Client: How does a nanobody grip a helical surface where exposed hydrophobic side chains sit among hydroxyls, amides and charges? My target is a MarR family transcriptional regulator from Calditrichota, possibly just one domain of it.

Target sequence: MAEKDLKDLADLKAIFRLSSTKSPSEVTLRSAEWAIITQIDGHKSIGDVAEILALSTDEAINLFNGLFQKGLIEILSVAKEEKKQVPLSFFEKLSEELTKIIGPVAPYLIEDTLWDMEIKKEECDVRKIPEMIEAISEEIPDELKRVQFQKVMLEEMKNLESA

Starting nanobody: QVQLVESGGGLVQTGDSLRLSCAASGRTSSNTMMGWFRQAPGKERELVAAILLIGGGTYYADFAKGRFTISRDNAKNMLYLRMSSLKPEDTAVYYCAADDYSRGTSPDYDFDYWGQGTQVTVSS

The predicted pose of the binder on its target:
Amino acid sequence: MAEKDLKDLADLKAIFRLSSTKSPSEVTLRSAEWAIITQIDGHKSIGDVAEILALSTDEAINLFNGLFQKGLIEILSVAKEEKKQVPLSFFEKLSEELTKIIGPVAPYLIEDTLWDMEIKKEECDVRKIPEMIEAISEEIPDELKRVQFQKVMLEEMKNLESA
Amino acid sequence: QVQLVESGGGLVQTGDSLRLSCAASGRTSSNTMMGWFRQAPGKERELVAAILLIGGGTYYADFAKGRFTISRDNAKNMLYLRMSSLKPEDTAVYYCAADDYSRGTSPDYDFDYWGQGTQVTVSS
């Protein structure tokens, strides 16, 4: 199957671009359709746009399909998750901060968590980090220390996004 | 209830710049789409530019790209259209519009609020 109808698949991962041959300016559109148009950038999926516009899955698919049938948008790809790589320095900081909280067992807990989640430090997608931090936090028995760890690591995650 | 009042139109010469303003009053919701439209005599109303008020995504008609800029001042409830390099073809009544998007969950919403328009006339 090379391609499927959006309605049939409900494929929230499809990514679109504006048509190179037909401008939205050539047709009359409703404001809901213009809202979709303002979000089409070749990177956002149907699911991303639905979340931004607070649309249900069915509403977003119907609007996208309508624009597609009018020839105003073209399928560019099925979304690949953005793969911002996590620098090794992040894992060094993680080890340092966790060691302050649970002592010298910290590196072993980190390695066990990475193994359980099938994460390689050299290829870690930044999107995996929240789940990893949650998993490590569950192994911290002291609630105050767990919250402190989570706060510190939230700040480090923000540094990843801003870098 | 939203009321929209345009201002800033007038008679200008080819190549001039002009800034249109739209004052919105009443309760505008977050997630509101706003836009500028124009209508020349004997022609259908057409989009000039649109802006999503949350997140700030924009769209410009082909004739506006590179010449016109839509912007919003959320604190003052103002919508602007800066027009530069004006041409006689830009002569039209310009309208500010806003949708009725109270929850952002219906595909049937459209631009329901319109101003009375402001005339822009560009002489040769």
């Amino acid at each position: 199957m090379a391609e499927k109808d959006l309605k049939d698949l409900a494929d929230l991962k499809a990514i679109f671009r504006l048509s190179s041959t037909k401008s939205p300016s050539e047709v009359t559109l409703r404001s809901a359709e213009w809202a979709i148009i303002t979000q089409i950038d070749g990177h956002k999926s149907i699911g991303d746009v639905a979340e931004i516009l607070a649309l249900s899955t069915d509403e977003a698919i119907n609007l996208f399909n309508g624009l597609f049938q009018k020839g105003l948008i073209e399928i560019l790809s099925v979304a690949k998750e953005e793969k911002k790589q996590v620098p090794l320095s992040f894992f060094e900081k993680l080890s340092e901060e966790l060691t302050k909280i649970i002592g010298p067992v910290a590196p072993y807990l980190i390695e066990d968590t990475l193994w359980d989640m099938e994460i390689k430090k050299e290829e870690c997608d930044v999107r995996k980090i929240p789940e990893m931090i949650e998993a490590i936090s569950e192994e911290i028995p002291d609630e105050l220390k767990r919250v402190q760890f989570q706060k510190v690591m939230l700040e480090e995650m923000k540094n990843l996004e801003s870098a | 209830q939203v009321q929209l009042v345009e201002s800033g139109g007038g008679l200008v010469q080819t190549g001039d710049s002009l800034r249109l303003s739209c004052a919105a009053s009443g309760r505008t919701s977050s997630n509101t789409m706003m836009g500028w439209f124009r209508q020349a005599p004997g022609k259908e109303r057409e989009l000039v530019a649109a802006i999503l008020l949350i997140g700030g995504g924009t769209y410009y008609a082909d004739f506006a790209k590179g010449r016109f800029t839509i912007s919003r001042d959320n604190a003052k409830n103002m919508l602007y259209l800066r027009m530069s390099s004006l041409k006689p073809e830009d002569t039209a009544v310009y309208y500010c519009a806003a949708d009725d998007y109270s929850r952002g969950t219906s595909p049937d919403y459209d631009f329901d609020y319109w101003g009375q328009g402001t005339q822009v006339t560009v002489s040769s």

Consultant: It has to cover the greasy patches without leaving polar groups buried and unpaired. All the structures and binding effects we discuss are computed, not measured. Numbering runs sequentially along each chain and follows no antibody scheme.

At the start, the binder's Met33, Leu47, Tyr59 and Phe111 gather around target Trp34. CDR2 reaches target Gln39 and Leu53, while CDR3 lies along target Arg30, Ser31 and Ala32. Each candidate is built on the best design so far and compared with it.

Client: Briefly, Leu52Ile in CDR2 and binding?

Consultant: It is predicted to impair it. Leucine touches target Gln39 and Leu53, whereas isoleucine keeps only Leu53. Branching closer to the backbone may fit this spot less well, and new contacts from binder Met33 and Tyr101 don't compensate. We keep the starting design.

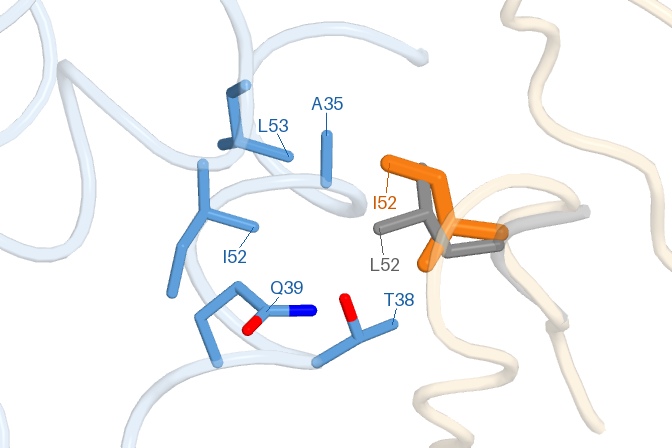
Leu52Ile near target Gln39 and Leu53, with the old side chain gray, the new one orange and target residues blue. Here and below, any dashes link polar atoms that lie close in one sampled model; the text counts only contacts that most of the models share.

Client: Say what Ile54Val + Gly57Leu, both in CDR2, does to the interaction with the target.

Consultant: It is predicted to loosen it greatly, leaving no reliable binding arrangement. Beforehand, Ile54 has no lasting contact and Gly57 only grazes target Thr38 and Gln39, so the contacts don't explain the loss. Neither change can be blamed separately.

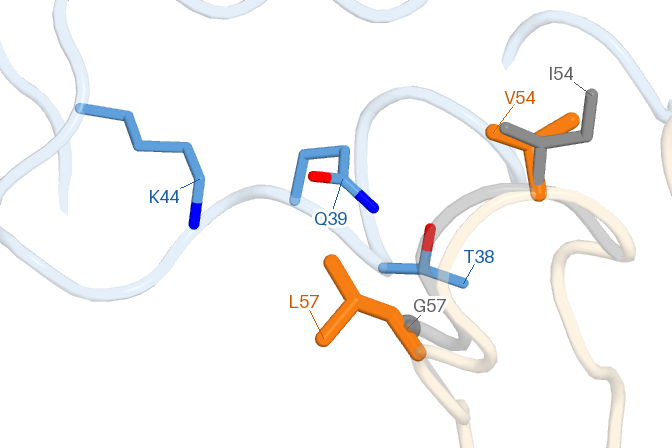
Ile54Val + Gly57Leu laid onto the earlier design's pose, near target Thr38, Gln39 and Lys44.

Client: Is Gly57Leu + Tyr101Leu expected to be affinity-enhancing or affinity-reducing?

Consultant: It is expected to be enhancing. Leu57 rests against target Thr38, and in CDR3, Leu101 meets target Ala32, where tyrosine had no consistent partner. Both plausibly cover small nonpolar surfaces, though the credit belongs to the pair. Binder Asn31 and Tyr109 also gain hydrogen bonds to the target backbone, while Pro107 and Asp110 give up some contacts. This becomes the best design so far, and it shows that Leu57 itself can be accommodated.

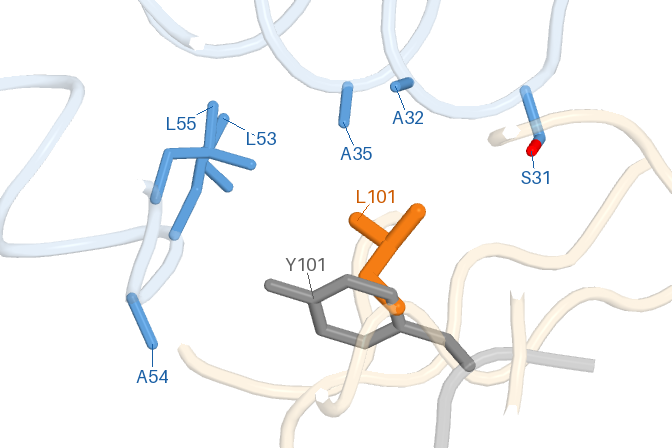
Tyr101Leu beside target Ser31, Ala32, Ala35 and Leu53.

Client: What about Arg103Tyr + Asp108Pro in CDR3 and binding?

Consultant: The pair is predicted to impair it severely, and the complex can't be placed with confidence. Tyrosine cannot reproduce Arg103's salt bridge to target Glu59. Asp108 only brushes target Arg30 by now, but proline could distort the loop. Either might be responsible.

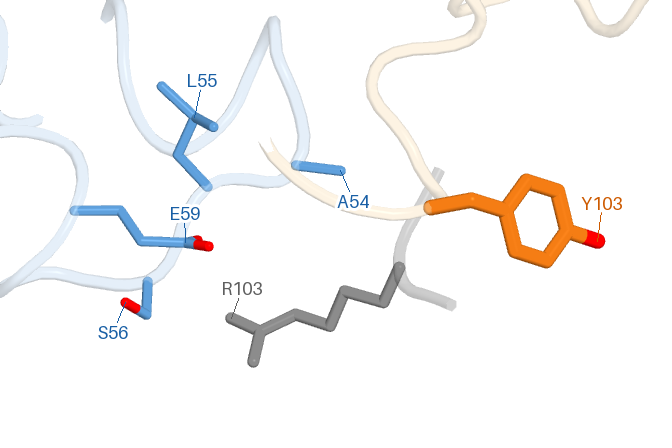
Arg103Tyr near target Leu55, Ser56 and Glu59.

Client: What does Leu57Asn + Phe111Asn do to the interaction?

Consultant: It loosens it a great deal in the prediction. Asn57 still touches target Thr38, bonds to its backbone and reaches Gln39. In CDR3, however, Asn111 loses the phenylalanine's contacts with target Ser31 and Trp34, and binder Asp99 and Tyr109 each lose a hydrogen bond to that serine. Removing the aromatic ring looks the likelier cause, though it isn't isolated.

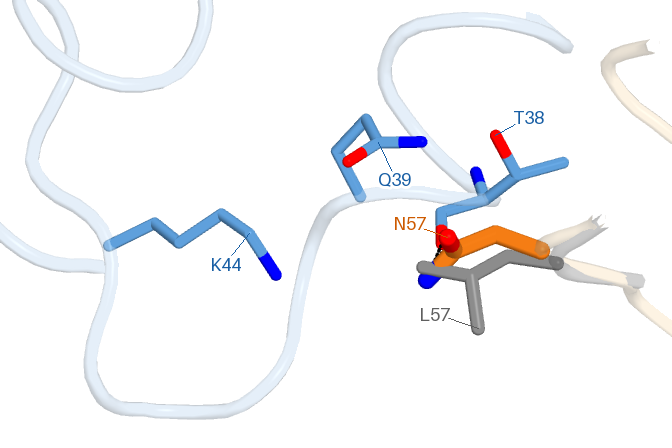
Leu57Asn beside target Thr38, Gln39 and Lys44.

Client: Should I expect Tyr59Phe in CDR2 to enhance or reduce affinity?

Consultant: Expect it to reduce affinity. The ring still lies against target Pro24, Trp34 and Ile37, but the hydrogen bond to target Ser23 disappears with the hydroxyl. Tyrosine appears to suit a spot where a hydrophobic patch meets a polar loop. We keep it.

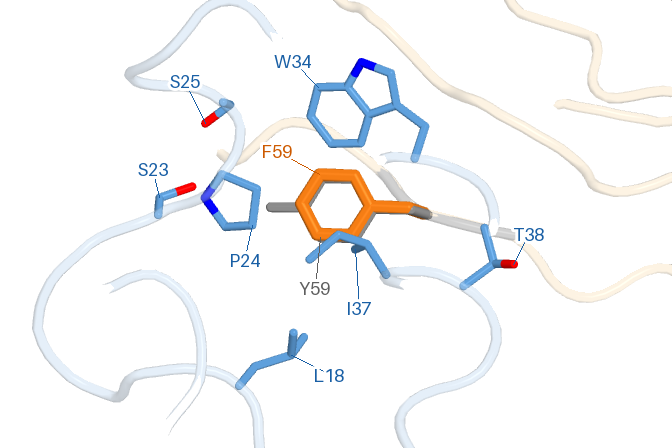
Tyr59Phe among target Ser23, Pro24, Trp34 and Ile37.

Client: Briefly, Arg103Tyr + Tyr109Asn in CDR3 and binding?

Consultant: It is predicted to impair it badly. Position 103 loses its salt bridge to target Glu59. Tyr109 hydrogen-bonds to target Ser31 and Ala32 through its backbone, and also bonds to Glu59, but asparagine merely skims target Arg30 and Ser31. Two attachments go at once, so their costs can't be separated.

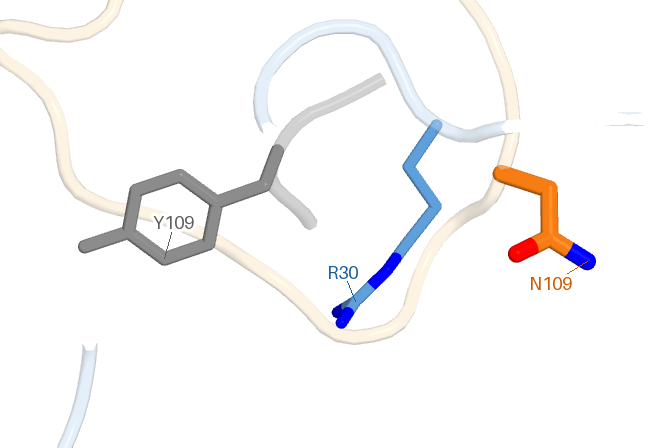
Tyr109Asn near target Arg30, with the old binder laid onto the new pose.

Client: Say what Asn31Asp in CDR1 does to the interaction together with Tyr109Phe.

Consultant: The modelled interaction is far looser, with no trustworthy pose. Binder Asn31 bonds to the backbone of target Leu53, and if it does so as a donor, aspartate cannot stand in. Phenylalanine also lacks the hydroxyl that probably links Tyr109 to target Glu59. Both explanations are inferences.

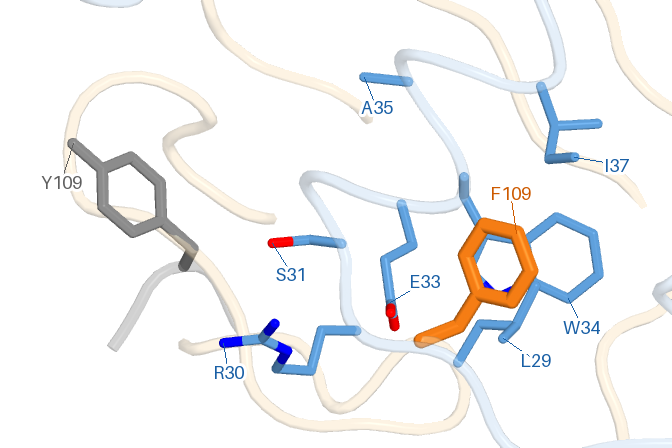
Tyr109Phe laid onto the earlier design's pose, near target Arg30, Ser31 and Trp34.

Client: Is Tyr109Glu alone expected to enhance or reduce affinity?

Consultant: It is expected to reduce it sharply. The tyrosine's bonds to target Ser31, Ala32 and Glu59 give way to glancing contact with Arg30 and Ser31, and binder Asp110 slips off target Arg30. A negative charge may be unwelcome so close to target Glu59 and the binder's own Asp108 and Asp110. Tyr109 stays.

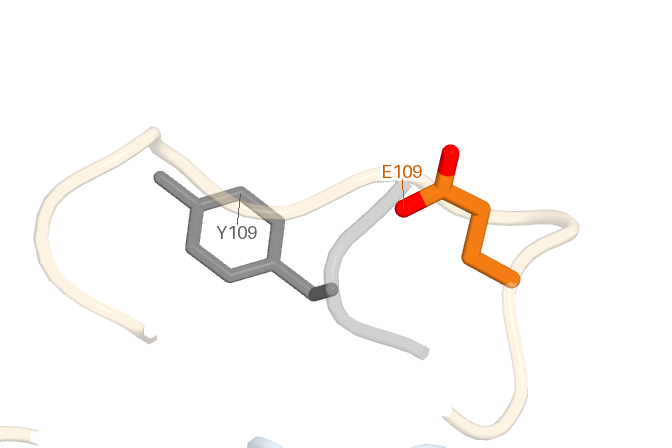
Tyr109Glu with the old binder laid onto the new pose and no target residue close enough to be drawn.

Client: And Leu57Ile + Arg103Leu, for binding?

Consultant: That is predicted to impair it heavily. Isoleucine keeps the contact with target Thr38, but Leu103 finds nothing to replace the salt bridge to target Glu59. Binder Tyr59 also loses its bond to target Ser23. Arg103 is gone in several poor candidates, which suggests its charge matters, although it never changes alone.

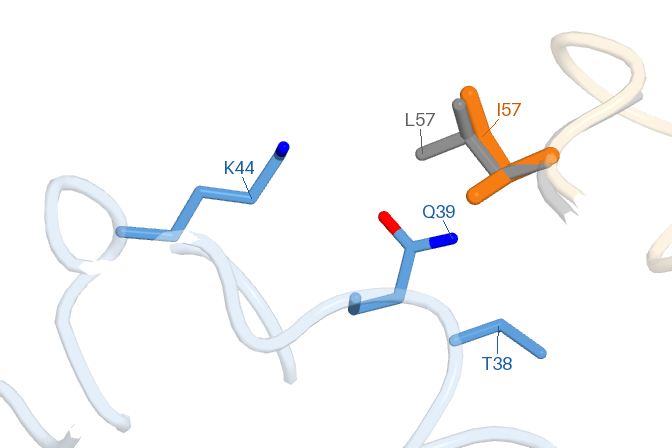
Leu57Ile near target Thr38, Gln39 and Lys44.

Client: What does Leu57Asp do to the interaction?

Consultant: Nothing notable; the predicted interaction holds. Aspartate still touches target Thr38 and adds a hydrogen bond to Gln39, perhaps offsetting the lost nonpolar surface. The position evidently tolerates quite different chemistry. With no clear gain, Leu57 stays.

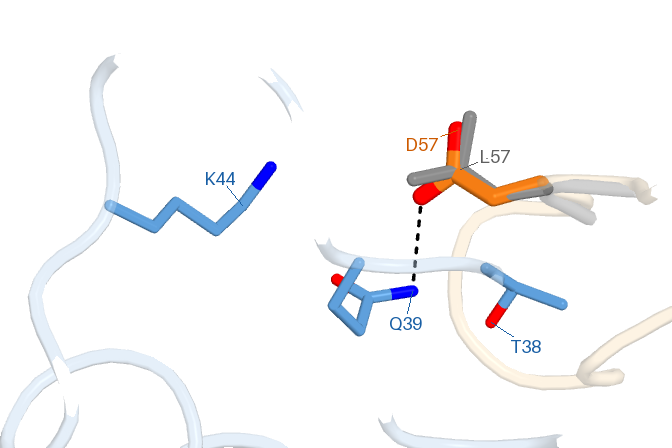
Leu57Asp alongside target Thr38, Gln39 and Lys44.

Client: Is Gly55Asp in CDR2 expected to be enhancing or reducing?

Consultant: It is expected to enhance affinity. Glycine has no dependable contact, while aspartate hydrogen-bonds to target Gln39, whose amide is a natural donor for a carboxylate. No other contact is given up, so the new bond is the likely reason. Asp55 joins Leu57 and Leu101 in the best design so far.

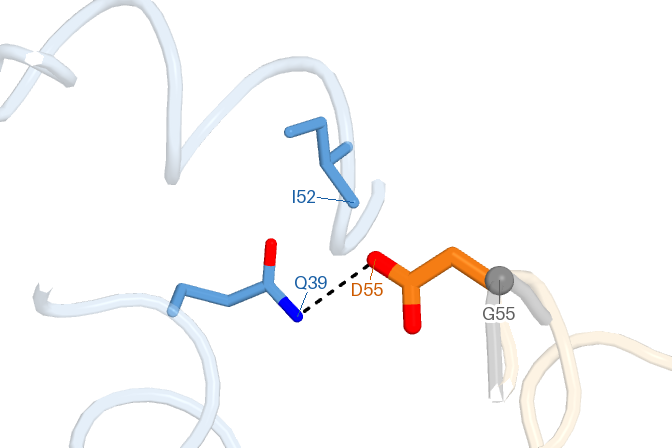
Gly55Asp near target Gln39 and Ile52.

Client: Briefly, Leu52Met + Tyr109Arg and binding?

Consultant: The pair is predicted to improve it. Methionine, which is flexible and unbranched, keeps the contact with target Leu53. Arginine gives up the tyrosine's hydrogen bonds and only grazes target Arg30. Elsewhere, framework Asp62 bonds to target Ser23, the backbone of CDR3's Thr105 bonds to target Arg30, and Leu57 settles against target Thr38.

Glutamate loses the same bonds at 109 and fares badly, so positive charge may suit the acidic surroundings better. Still, Arg109 shows no salt bridge, and the contacts at the changed positions don't explain the gain. Both changes carry forward, with neither credited alone.

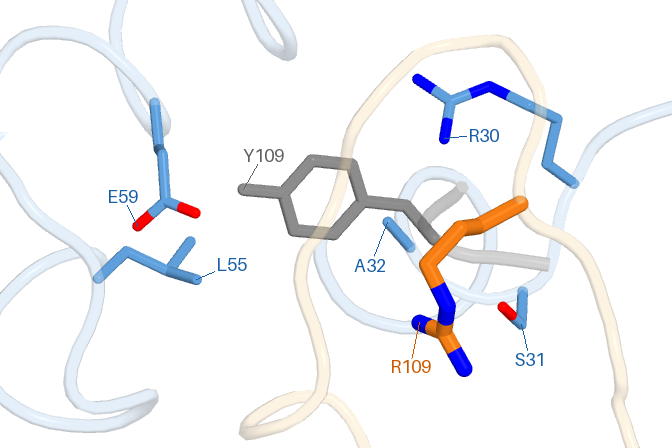
Tyr109Arg near target Arg30, Ser31, Ala32 and Glu59.

Client: Say what Asp55His + Asp110Glu does to the interaction.

Consultant: It is predicted to loosen it markedly. Histidine drops the bond to target Gln39 and hardly reaches target Ile52. In CDR3, Asp110 lies against target Arg30 and bonds to the backbone of Ser31, whereas the longer glutamate shifts to target Thr28. The recent bonds from binder Asp62 and Thr105 vanish too. Aspartate's short reach may suit both spots.

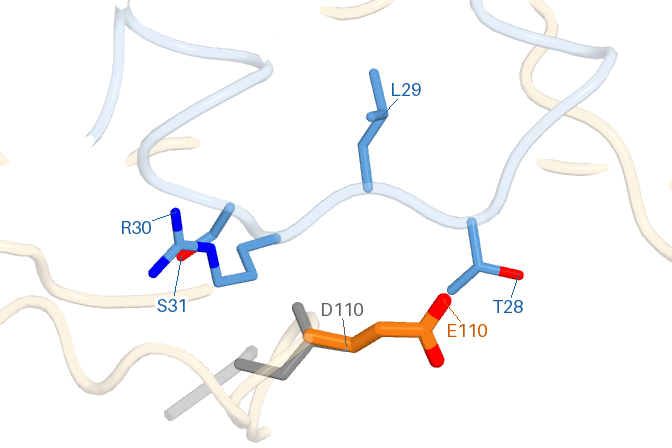
Asp110Glu near target Thr28, Arg30 and Ser31.

Client: Is Pro107Leu + Phe111Asn in CDR3 expected to enhance or reduce affinity?

Consultant: It is expected to reduce it drastically, and no convincing complex emerges. Pro107 makes only slight contact with target Arg30, though it may shape the loop. Asn111 again removes the ring that meets target Ser31 and Trp34, which adds to the suspicion without proving it.

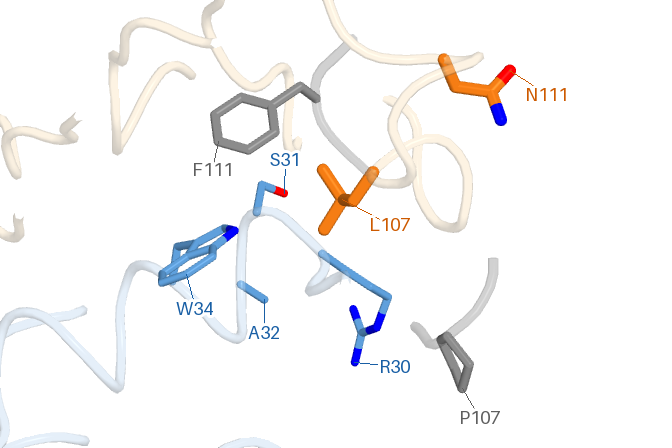
Pro107Leu + Phe111Asn laid onto the earlier design's pose, near target Arg30, Ser31 and Trp34.

Client: How about Asn31Gly + Tyr59Arg and binding?

Consultant: They are predicted to impair it greatly, leaving the pose uncertain. Glycine has no side chain to offer target Leu53's backbone. Arginine replaces the ring that covers target Pro24, Trp34 and Ile37 and bonds to Ser23. A charge probably fits that nonpolar patch poorly, but either loss could contribute.

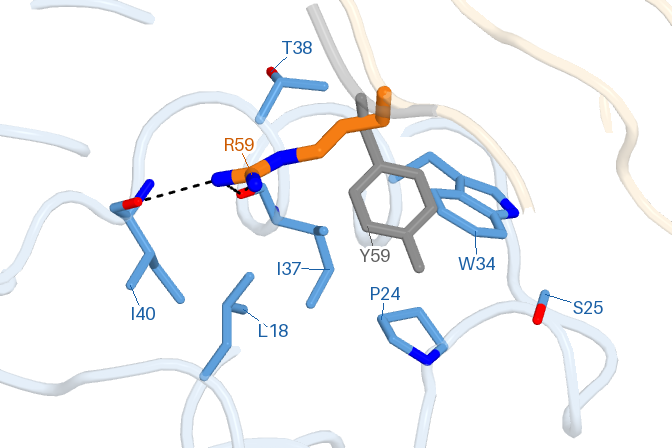
Tyr59Arg near target Pro24, Ser25, Trp34 and Ile37.

Client: What does Asn31Ser + Phe111Tyr do to the interaction?

Consultant: It loosens the predicted interaction severely, again with no credible placement. Serine may be too short to reach target Leu53's backbone, and tyrosine's hydroxyl may crowd target Ser31 or Trp34. Both changes look conservative, and we can't tell which is costly.

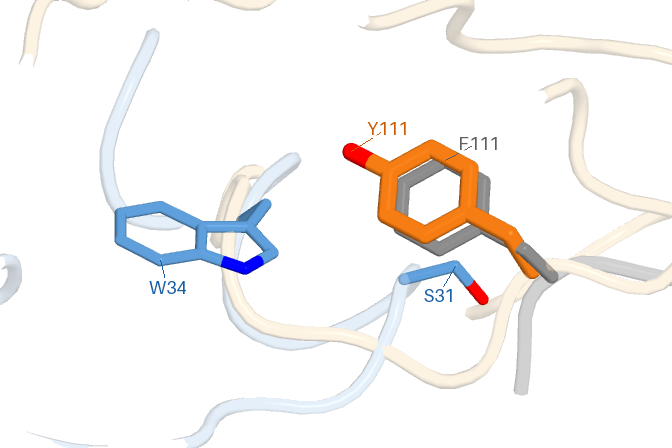
Phe111Tyr laid onto the earlier design's pose, beside target Ser31 and Trp34.

Client: Which design comes out best overall?

Consultant: The one carrying Leu52Met + Gly55Asp + Gly57Leu + Tyr101Leu + Tyr109Arg. It is predicted to bind far better than the start, and its interface is modelled with confidence.

Final sequence: QVQLVESGGGLVQTGDSLRLSCAASGRTSSNTMMGWFRQAPGKERELVAAIMLIDGLTYYADFAKGRFTISRDNAKNMLYLRMSSLKPEDTAVYYCAADDLSRGTSPDRDFDYWGQGTQVTVSS

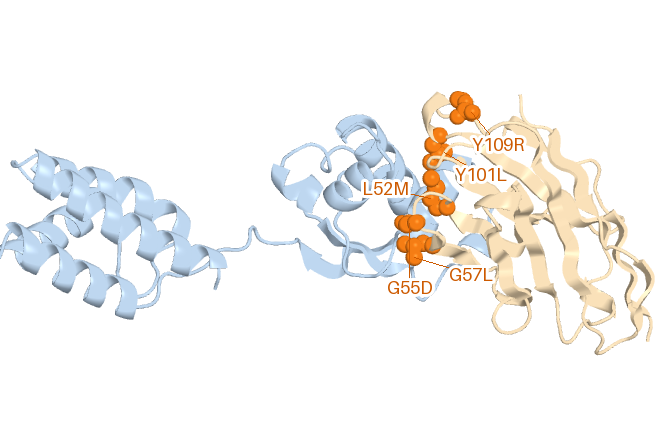
The whole final complex, with the target pale blue, the binder pale orange and the side chains that differ from the start as orange spheres.

Client: So what does this target want from a binder?

Consultant: The predictions favor a hydrophobic cluster around target Trp34, made by binder Met33, Leu47, Tyr59 and Phe111, with Tyr59 keeping its hydroxyl for target Ser23. Nearby they favor aliphatic side chains: Met52 against target Leu53, Leu101 against Ala32, and Leu57 against Thr38, although aspartate does about as well at 57.

Around that cluster, they favor short polar groups. Binder Asp55 pairs with target Gln39, Asn31 with the backbone of target Leu53, Asp62 with target Ser23, and Asp99 and Asp110 with target Ser31. The backbone of binder Thr105 and Ser106 holds target Arg30, and Thr105 also bonds to target Glu59.

They argue most directly against isoleucine at binder position 52, phenylalanine at 59 and glutamate at 109. Replacing binder Asn31, Arg103, Asp110 or Phe111 also looks risky, but that evidence comes only from paired changes, and Arg103's salt bridge is not among the final design's contacts.